Antibody variants against an Acinetobacter ABM domain-containing protein

The antibody Fv covers a mixed surface on this Acinetobacter ABM domain-containing protein. Its heavy chain meets nonpolar strand residues and a nearby acidic patch, while its light chain spans the target's last strand and an adjacent helix.

Target sequence: MVKLSGQLICESEQELNIVIKCLPEHIKLTRQEQGCVSFEVKQSQNPLIWDVHEVFENRQSFENHQRRISGSVWGIKTQHIQRLYEITLD

Starting design: VH: QVQLVQSGAEVKKPGASVKVSCKASGYNIRLSLMNWMRQAPGQGLEWMGWILPHAGRTKYADKFQGRVTFTLDTSISTAYMELSRLRSDDTAVYYCARFNKYVNALAYWGQGTLVTVSS VL: DVVMTQSPLSLPVTLGQPASISCRSSQQLDYFLGYGHLHWYLQKPGQSPQLLIYKISNRFSGVPDRFSGSGSGTDFTLKISRVEAEDVGVYYCMQNLMTPYTFGQGTKLEIK

Folding the sequences together gives this model.
């Protein structure tokens, strides 16, 4: 399994509003992907910071996910927002 | 112009604590990840951990867990690293470094602070 | 922990000649397409480390084009096409995919 955990870190209300607007569809599409075991993105006590936890069955499904998001509305609109992620293999 | 200026060299005895400061200018320290590294004389670089200032979240390397504390004073744009129960093998140059999100790397480093632990 | 292994550890080079430094990681570092979690630093004598190459192959601002990075998976290379006197120092590869972030042992480049 491929596990990703960390934070999506907004620097402004403008960035936060982009996340709020784009995230529901991103979650829906990601959870429908073959090999997505779990996908959770929750706003922390600090509203600018989002806690991210993702689990994919294998490297191929994770790479397919990354490929899809790079051209998606989510990927395009949030590409400038800081990510602090860790990836582990089971 | 991002700049990180660290406090001066310190000499400490075993069992003491040291608190190294890292004053930031040219960016909002609240919104940027600050990392701490050290380098023992003649040795390579070792990551100690990071602080995510606005969230008050920290990550410490296991080796330092329980002995190191990262803090921030946003009113003076200064990050701190405090290492307790010092040993002779804690003698090193300590660095702060700021993460640059566009390159996904530690792009801005302080000048380093030599901490010498000797009896 | 991700172990970063550099080769060689000592690299004497004649001025104007090419140099090559290898870095091998114990874990794959290129999971994100278009992103690498492998970076190269130079620590010149008496100075703090400076970023040279980020995300495997991208030169940081102000880095001369004689420096290049390449690689994928677990094998990465830093090349200097023509070594100059100012290139003297210790080169480190570094990963920030997983904590603890880890550095290679360093490669000391010297002019012979």
């Amino acid at each position: 399994m491929v596990k990703l955990s960390g934070q999506l870190i907004c620097e402004s209300e403008q960035e936060l509003n982009i996340v709020i607007k784009c995230l529901p569809e991103h979650i829906k599409l990601t959870r429908q992907e073959q090999g997505c075991v779990s996908f959770e993105v929750k706003q922390s006590q600090n509203p600018l910071i989002w806690d991210v936890h993702e689990v994919f069955e294998n490297r191929q499904s994770f790479e397919n996910h990354q490929r899809r998001i790079s051209g998606s509305v989510w990927g395009i609109k949030t590409q400038h927002i800081q990510r602090l992620y860790e990836i582990t293999l089971d | 112009q991002v700049q990180l200026v660290q406090s001066g060299a310190e000499v400490k005895k075993p069992g003491a604590s040291v608190k190294v400061s890292c004053k930031a200018s040219g960016y909002n320290i609240r919104l940027s990840l600050m990392n701490w590294m050290r380098q023992a004389p003649g040795q390579g670089l070792e990551w100690m951990g990071w602080i995510l200032p606005h969230a008050g979240r920290t990550k410490y390397a296991d080796k330092f867990q329980g002995r190191v504390t990262f803090t921030l004073d946003t009113s003076i744009s200064t990050a701190y690293m405090e290492l307790s129960r010092l040993r002779s093998d804690d003698t090193a140059v300590y660095y702060c470094a700021r993460f640059n999100k566009y390159v996904n790397a530690l792009a801005y480093w302080g000048q380093g602070t030599l901490v010498t632990v000797s009896s | 922990d991700v172990v970063m292994t550099q080769s060689p550890l000592s690299l004497p080079v004649t001025l104007g000649q090419p140099a090559s430094i290898s870095c091998r990681s114990s874990q794959q570092l290129d999971y994100f397409l278009g992103y690498g979690h492998l970076h190269w630093y130079l620590q010149k004598p008496g100075q703090s480390p400076q970023l040279l190459i980020y995300k495997i192959s991208n030169r940081f601002s102000g880095v001369p084009d004689r420096f290049s990075g390449s690689g994928s998976g677990t094998d990465f290379t830093l090349k200097i096409s023509r070594v100059e006197a100012e290139d003297v120092g210790v080169y480190y590869c570094m990963q920030n995919l997983m904590t603890p972030y880890t550095f290679g042992q360093g490669t000391k480049l010297e002019i012979k």

All structures and binding outcomes here come from computer prediction, not measurement. Numbering is sequential along each chain. Antibody residues are marked heavy-chain or light-chain, and unmarked residues are the target's.

1. What happens with aspartate in place of light-chain Phe32 and phenylalanine in place of light-chain Leu97? The variant comes out behind the start in the prediction, with no reliable pose. Both original residues touch Ile87, and light-chain Phe32 also meets Phe62 and Gln66. Charge may suit this largely nonpolar patch poorly, or the new ring may crowd it.

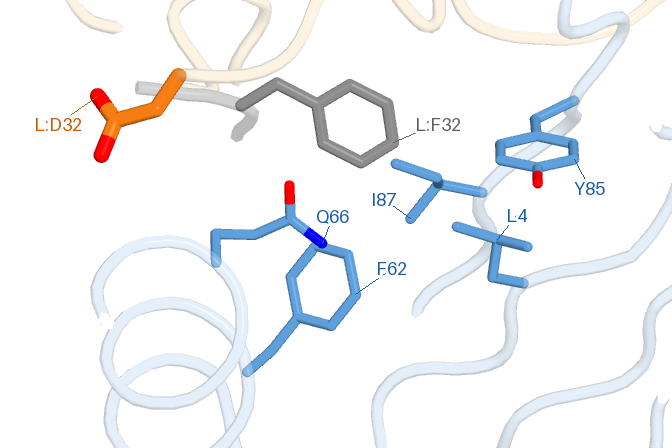
Aspartate in place of light-chain Phe32, overlaid on the earlier pose near Phe62 and Ile87, with the old side chain gray, the new orange and target residues blue. These views use one predicted model apiece and draw its polar contacts as dashes; some don't hold up in repeat predictions, and the text doesn't count them.

2. What about tyrosine in place of heavy-chain Arg30 and leucine in place of light-chain Phe32? This variant is expected to be a stronger binder and becomes the running best. The leucine keeps Gln66 and trades Phe62 and Ile87 for Arg67, while heavy-chain position 30 has no lasting contact either way. Heavy-chain His54 gains a hydrogen bond to the Cys10 backbone. Neither edit can be credited alone.

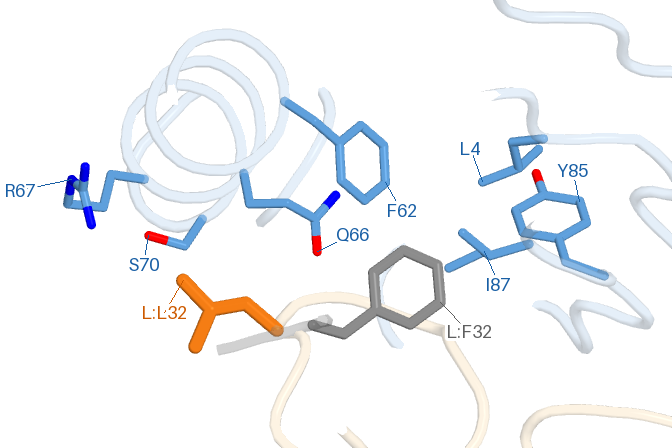
Leucine in place of light-chain Phe32, with Phe62, Gln66, Arg67 and Ile87.

3. How does valine in place of heavy-chain Ala55 fare with tryptophan in place of light-chain Leu32? The prediction is about level, so the running best stays. In a shifted pose, valine touches Ile9 as well as Ile49, and tryptophan exchanges Arg67 for Tyr85 and Ile87. Lost heavy-chain contacts with Leu84, Asn46 and Leu48 may offset these gains.

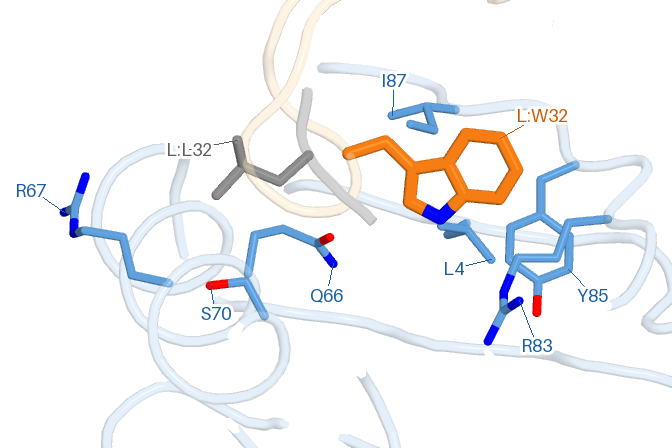
Tryptophan in place of light-chain Leu32, with Gln66, Tyr85 and Ile87.

4. What follows from asparagine in place of heavy-chain Leu52 and leucine in place of light-chain Tyr31? A weaker binder is expected. Asparagine replaces nonpolar contact at Ile9 with a hydrogen bond to Gln7, while the new leucine keeps Ile87 and swaps Phe62 for Leu89. Heavy-chain contacts with Cys10, Ile49 and Glu11 also go, suggesting that side loosens.

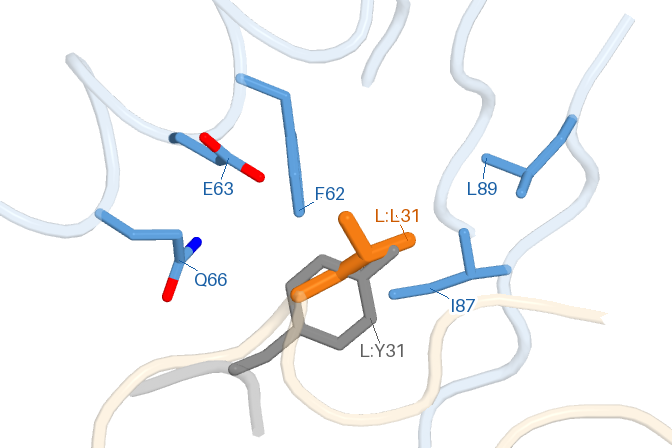
Leucine in place of light-chain Tyr31, with Phe62, Ile87 and Leu89.

5. And isoleucine in place of light-chain Gln27, with asparagine in place of light-chain Leu32? The pair falls behind in the prediction. The first edit gives up only a glancing contact with Ile87. Asparagine merely brushes Gln66 and Ser70 where leucine rests against Gln66 and Arg67, so reduced packing is a plausible cause.

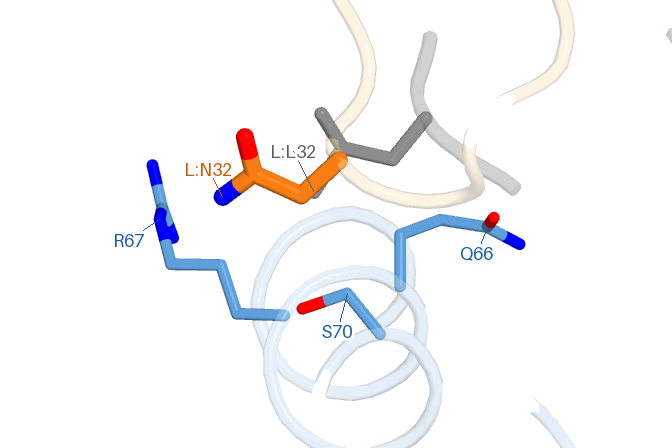
Asparagine in place of light-chain Leu32, with Gln66, Arg67 and Ser70.

6. What comes of leucine in place of heavy-chain Phe99 and phenylalanine in place of light-chain Tyr35? The variant is expected to bind more weakly. Leucine settles against Gln82, but the light-chain ring loses its hydrogen bond to Gln66 and its packing against Gln66 and Tyr85, only grazing Gln79 and Arg83. The tyrosine hydroxyl may help anchor that ring.

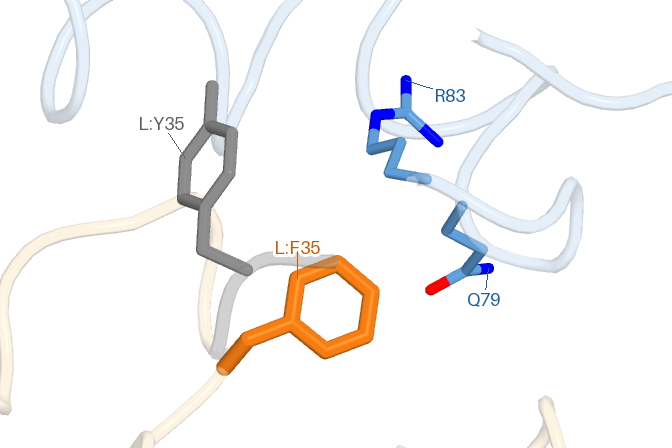
Phenylalanine in place of light-chain Tyr35 near Gln79 and Arg83, with the old binder overlaid on the new pose.

7. How do serine in place of light-chain Gln28 and tyrosine in place of light-chain Leu33 compare? They roughly tie with the running best in the prediction and are not kept. The pose moves, and tyrosine retains Ile69 while adding Gly75, Arg83 and hydrogen bonds with Gln66, Trp74 and Gly75. The shorter serine loses the hydrogen bond to Arg59, perhaps cancelling any benefit.

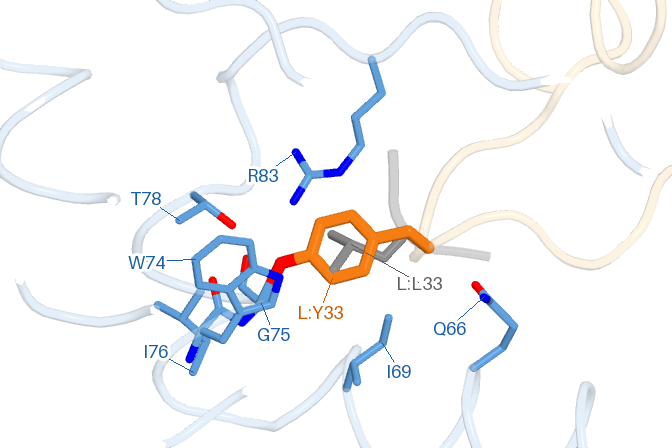
Tyrosine in place of light-chain Leu33, with Ile69, Trp74, Gly75 and Arg83.

8. What about tyrosine in place of heavy-chain Ser32 and lysine in place of light-chain Tyr31? This variant comes out far behind in the prediction. In an altered pose, the new tyrosine hydrogen-bonds to Glu11 and touches Gln82, but lysine leaves Phe62 and Ile87 for Glu63. Uncovering that nonpolar patch probably outweighs the additions.

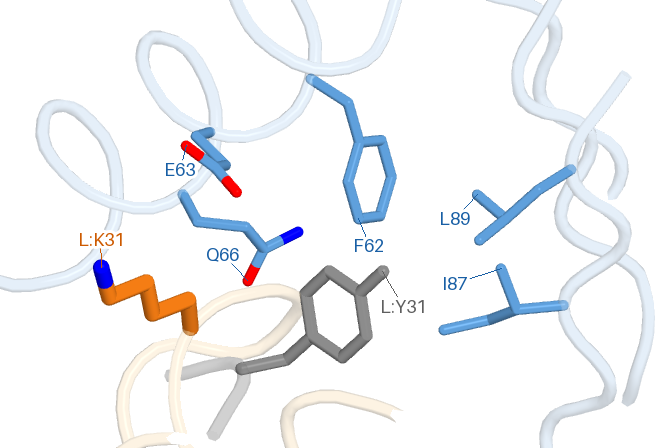
Lysine in place of light-chain Tyr31, with Phe62, Glu63 and Ile87.

9. What happens with tryptophan in place of heavy-chain His54 and histidine in place of heavy-chain Lys101? A far weaker binder is expected, and no dependable pose emerges. Histidine, shorter and mostly neutral, is unlikely to preserve the lysine's salt bridges to Glu11 and Glu15. Tryptophan may also be too bulky where heavy-chain His54 meets Cys10, Asn46, Leu48 and Ile49.

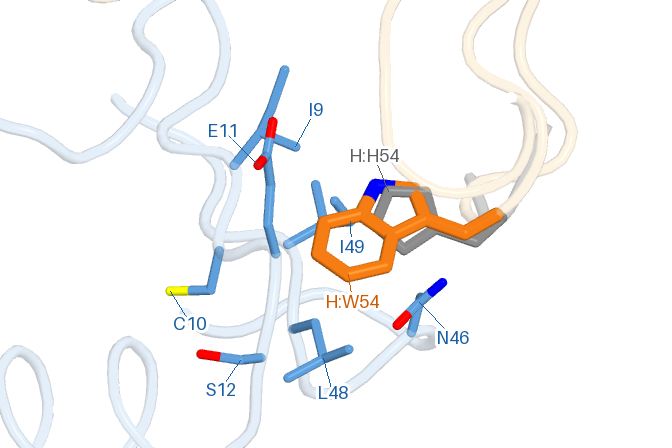
Tryptophan in place of heavy-chain His54, with Cys10, Asn46, Leu48 and Ile49.

10. And alanine in place of heavy-chain Lys59, with glutamate in place of light-chain Tyr31? The prediction puts this variant far behind and leaves its placement uncertain. The lysine only skims Glu86, whereas the tyrosine lies against Phe62 and Ile87, making charge on that patch the likelier problem.

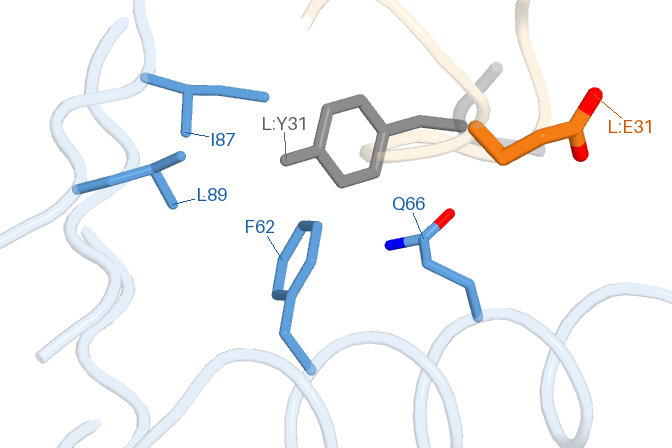
Glutamate in place of light-chain Tyr31, with Phe62, Ile87 and Leu89.

11. What follows from asparagine in place of heavy-chain Ser32 and glutamate in place of heavy-chain His54? Binding is expected to weaken. Asparagine turns a faint contact with Glu11 into a hydrogen bond, but glutamate keeps only Ile49, losing Leu48 and the hydrogen bonds with Cys10 and Asn46. Nearby Glu11 may repel the added acid.

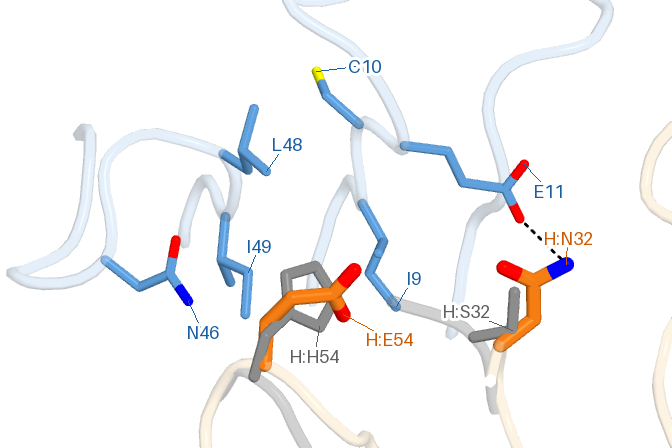
Glutamate in place of heavy-chain His54 and asparagine in place of heavy-chain Ser32, with Cys10, Glu11 and Ile49.

12. How does asparagine in place of heavy-chain Phe99 fare with leucine in place of light-chain Thr99? Predicted binding is about unchanged, and the running best stands. Asparagine grazes Gln82 as phenylalanine does. Leucine still touches Glu86 but lacks threonine's hydrogen bond. New light-chain contacts with Ile87 and Leu89 may balance this and losses at Cys10, Glu11 and His80.

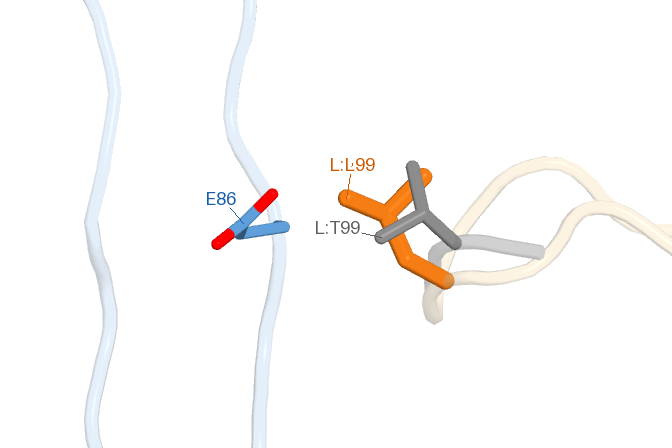
Leucine in place of light-chain Thr99 near Glu86, with the old binder overlaid on the new pose.

13. What comes of arginine in place of heavy-chain His54 and glutamine in place of light-chain Leu33? Together they come out behind in the prediction. Arginine preserves the hydrogen bonds with Cys10 and Asn46 but leaves Leu48 and Ile49 for Glu11. Glutamine loses Ile69 and scarcely reaches Gln66. Both shed nonpolar packing, so either could be responsible.

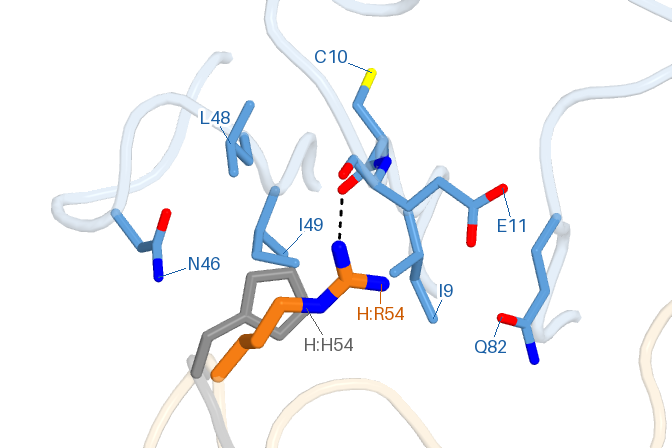
Arginine in place of heavy-chain His54, with Cys10, Glu11 and Asn46.

14. What about tryptophan in place of heavy-chain Leu33 and leucine in place of light-chain Tyr31? This variant comes out ahead in the prediction and becomes the running best. As the pose adjusts, tryptophan spans Gln82 as well as Leu84, and the new leucine meets Leu89 instead of Phe62 and Ile87, which light-chain Leu32 now covers. Variant 4 shares the light-chain edit, so its effect may depend on context.

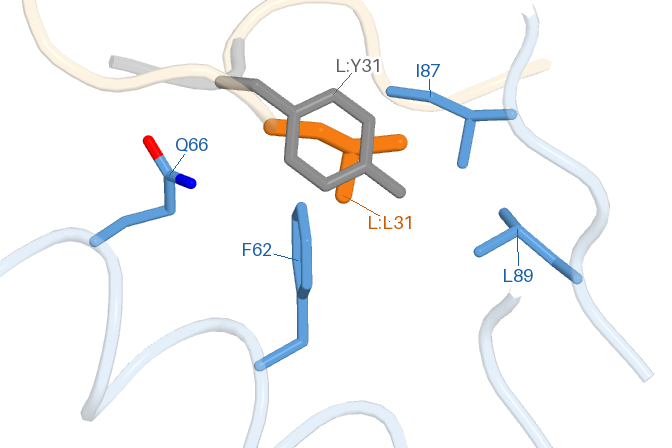
Leucine in place of light-chain Tyr31, with Phe62, Ile87 and Leu89.

15. What happens with leucine in place of heavy-chain Trp33 and proline in place of light-chain Leu33? The result is expected to be a weaker binder. The heavy-chain leucine keeps Leu84 but loses Gln82. Proline still touches Gln66 but loses Arg67, Ser70 and the backbone hydrogen bond to Gln66, possibly because it lacks an amide hydrogen and constrains the loop.

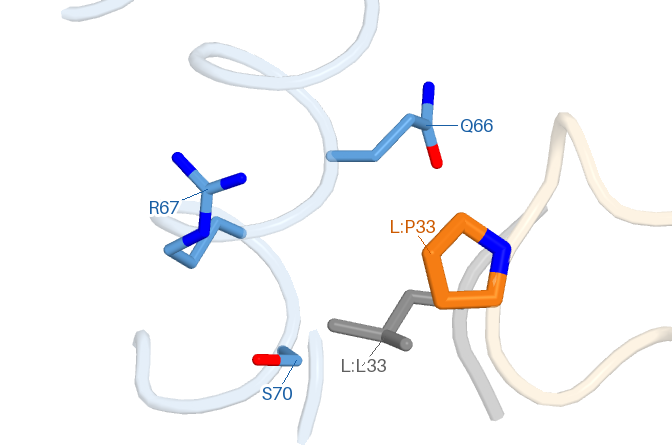
Proline in place of light-chain Leu33, with Gln66, Arg67 and Ser70.

16. And arginine in place of heavy-chain Lys101, with phenylalanine in place of light-chain Leu32? The variant lands far behind in the prediction, without a trustworthy pose. The lysine pairs with Glu11 and Glu15, and the leucine covers Phe62 and Ile87. Since the starting design accommodates this phenylalanine, arginine's shape may be at fault despite its positive charge, though the edits are not separated.

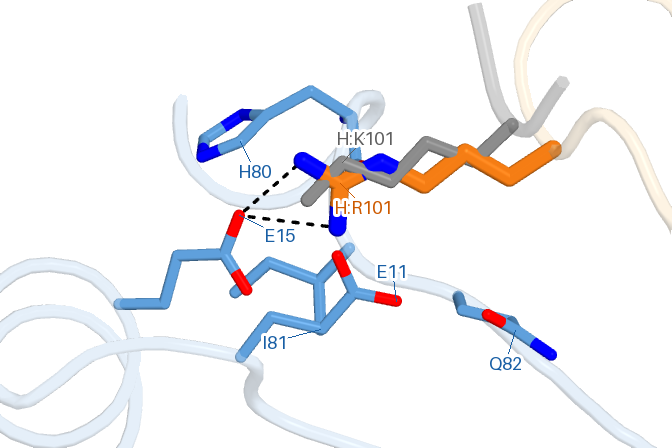
Arginine in place of heavy-chain Lys101, with Glu11, Glu15 and His80.

17. What follows from leucine in place of heavy-chain Trp33 and aspartate in place of heavy-chain Ala107? A stronger binder is expected, and both edits are kept. Leucine again holds Leu84 and gives up Gln82, while heavy-chain position 107 has no stable contact before or after. Heavy-chain His54 regains its Cys10 hydrogen bond, but the contacts do not clearly explain the gain.

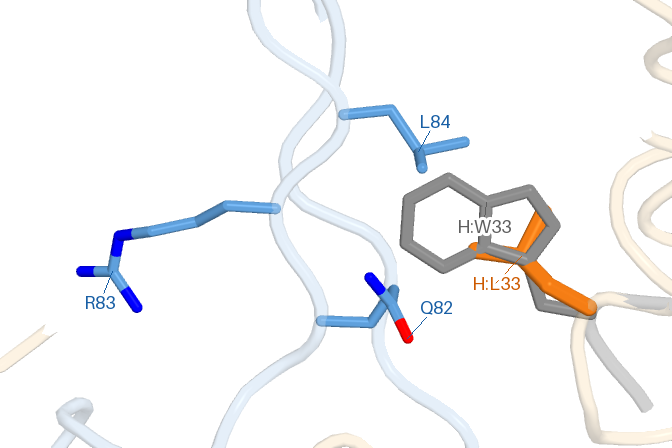
Leucine in place of heavy-chain Trp33, with Gln82, Arg83 and Leu84.

Variant 17 is the overall best, far ahead of the start in the prediction. It carries tyrosine in place of heavy-chain Arg30, aspartate in place of heavy-chain Ala107, and leucine in place of both light-chain Tyr31 and light-chain Phe32.

Final design: VH: QVQLVQSGAEVKKPGASVKVSCKASGYNIYLSLMNWMRQAPGQGLEWMGWILPHAGRTKYADKFQGRVTFTLDTSISTAYMELSRLRSDDTAVYYCARFNKYVNALDYWGQGTLVTVSS VL: DVVMTQSPLSLPVTLGQPASISCRSSQQLDLLLGYGHLHWYLQKPGQSPQLLIYKISNRFSGVPDRFSGSGSGTDFTLKISRVEAEDVGVYYCMQNLMTPYTFGQGTKLEIK

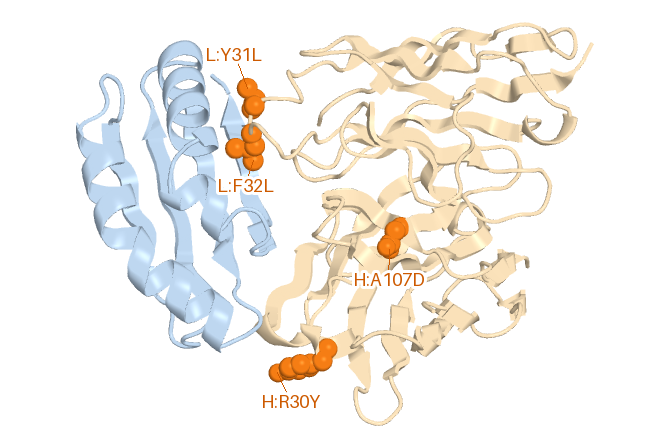
The final complex, with the target pale blue, the binder pale orange and side chains that differ from the start as orange spheres.

The predictions favor nonpolar side chains at light-chain positions 31 to 33, where leucines cover Leu89, Phe62, Ile87, Gln66 and Arg67, and aromatic rings are sometimes tolerated. They also favor the hydroxyl of light-chain Tyr35, which finally bonds to Gln79 and Arg83. The favored heavy chain has lysine at 101 for Glu11 and Glu15, histidine at 54 beside Cys10, and nonpolar residues at 33, 50 and 52 over Leu84 and Ile9.

Although paired edits leave individual causes uncertain, the predictions argue against charge at light-chain position 31, small polar residues at light-chain position 32, proline or glutamine at light-chain position 33, and replacing heavy-chain Lys101, even with arginine.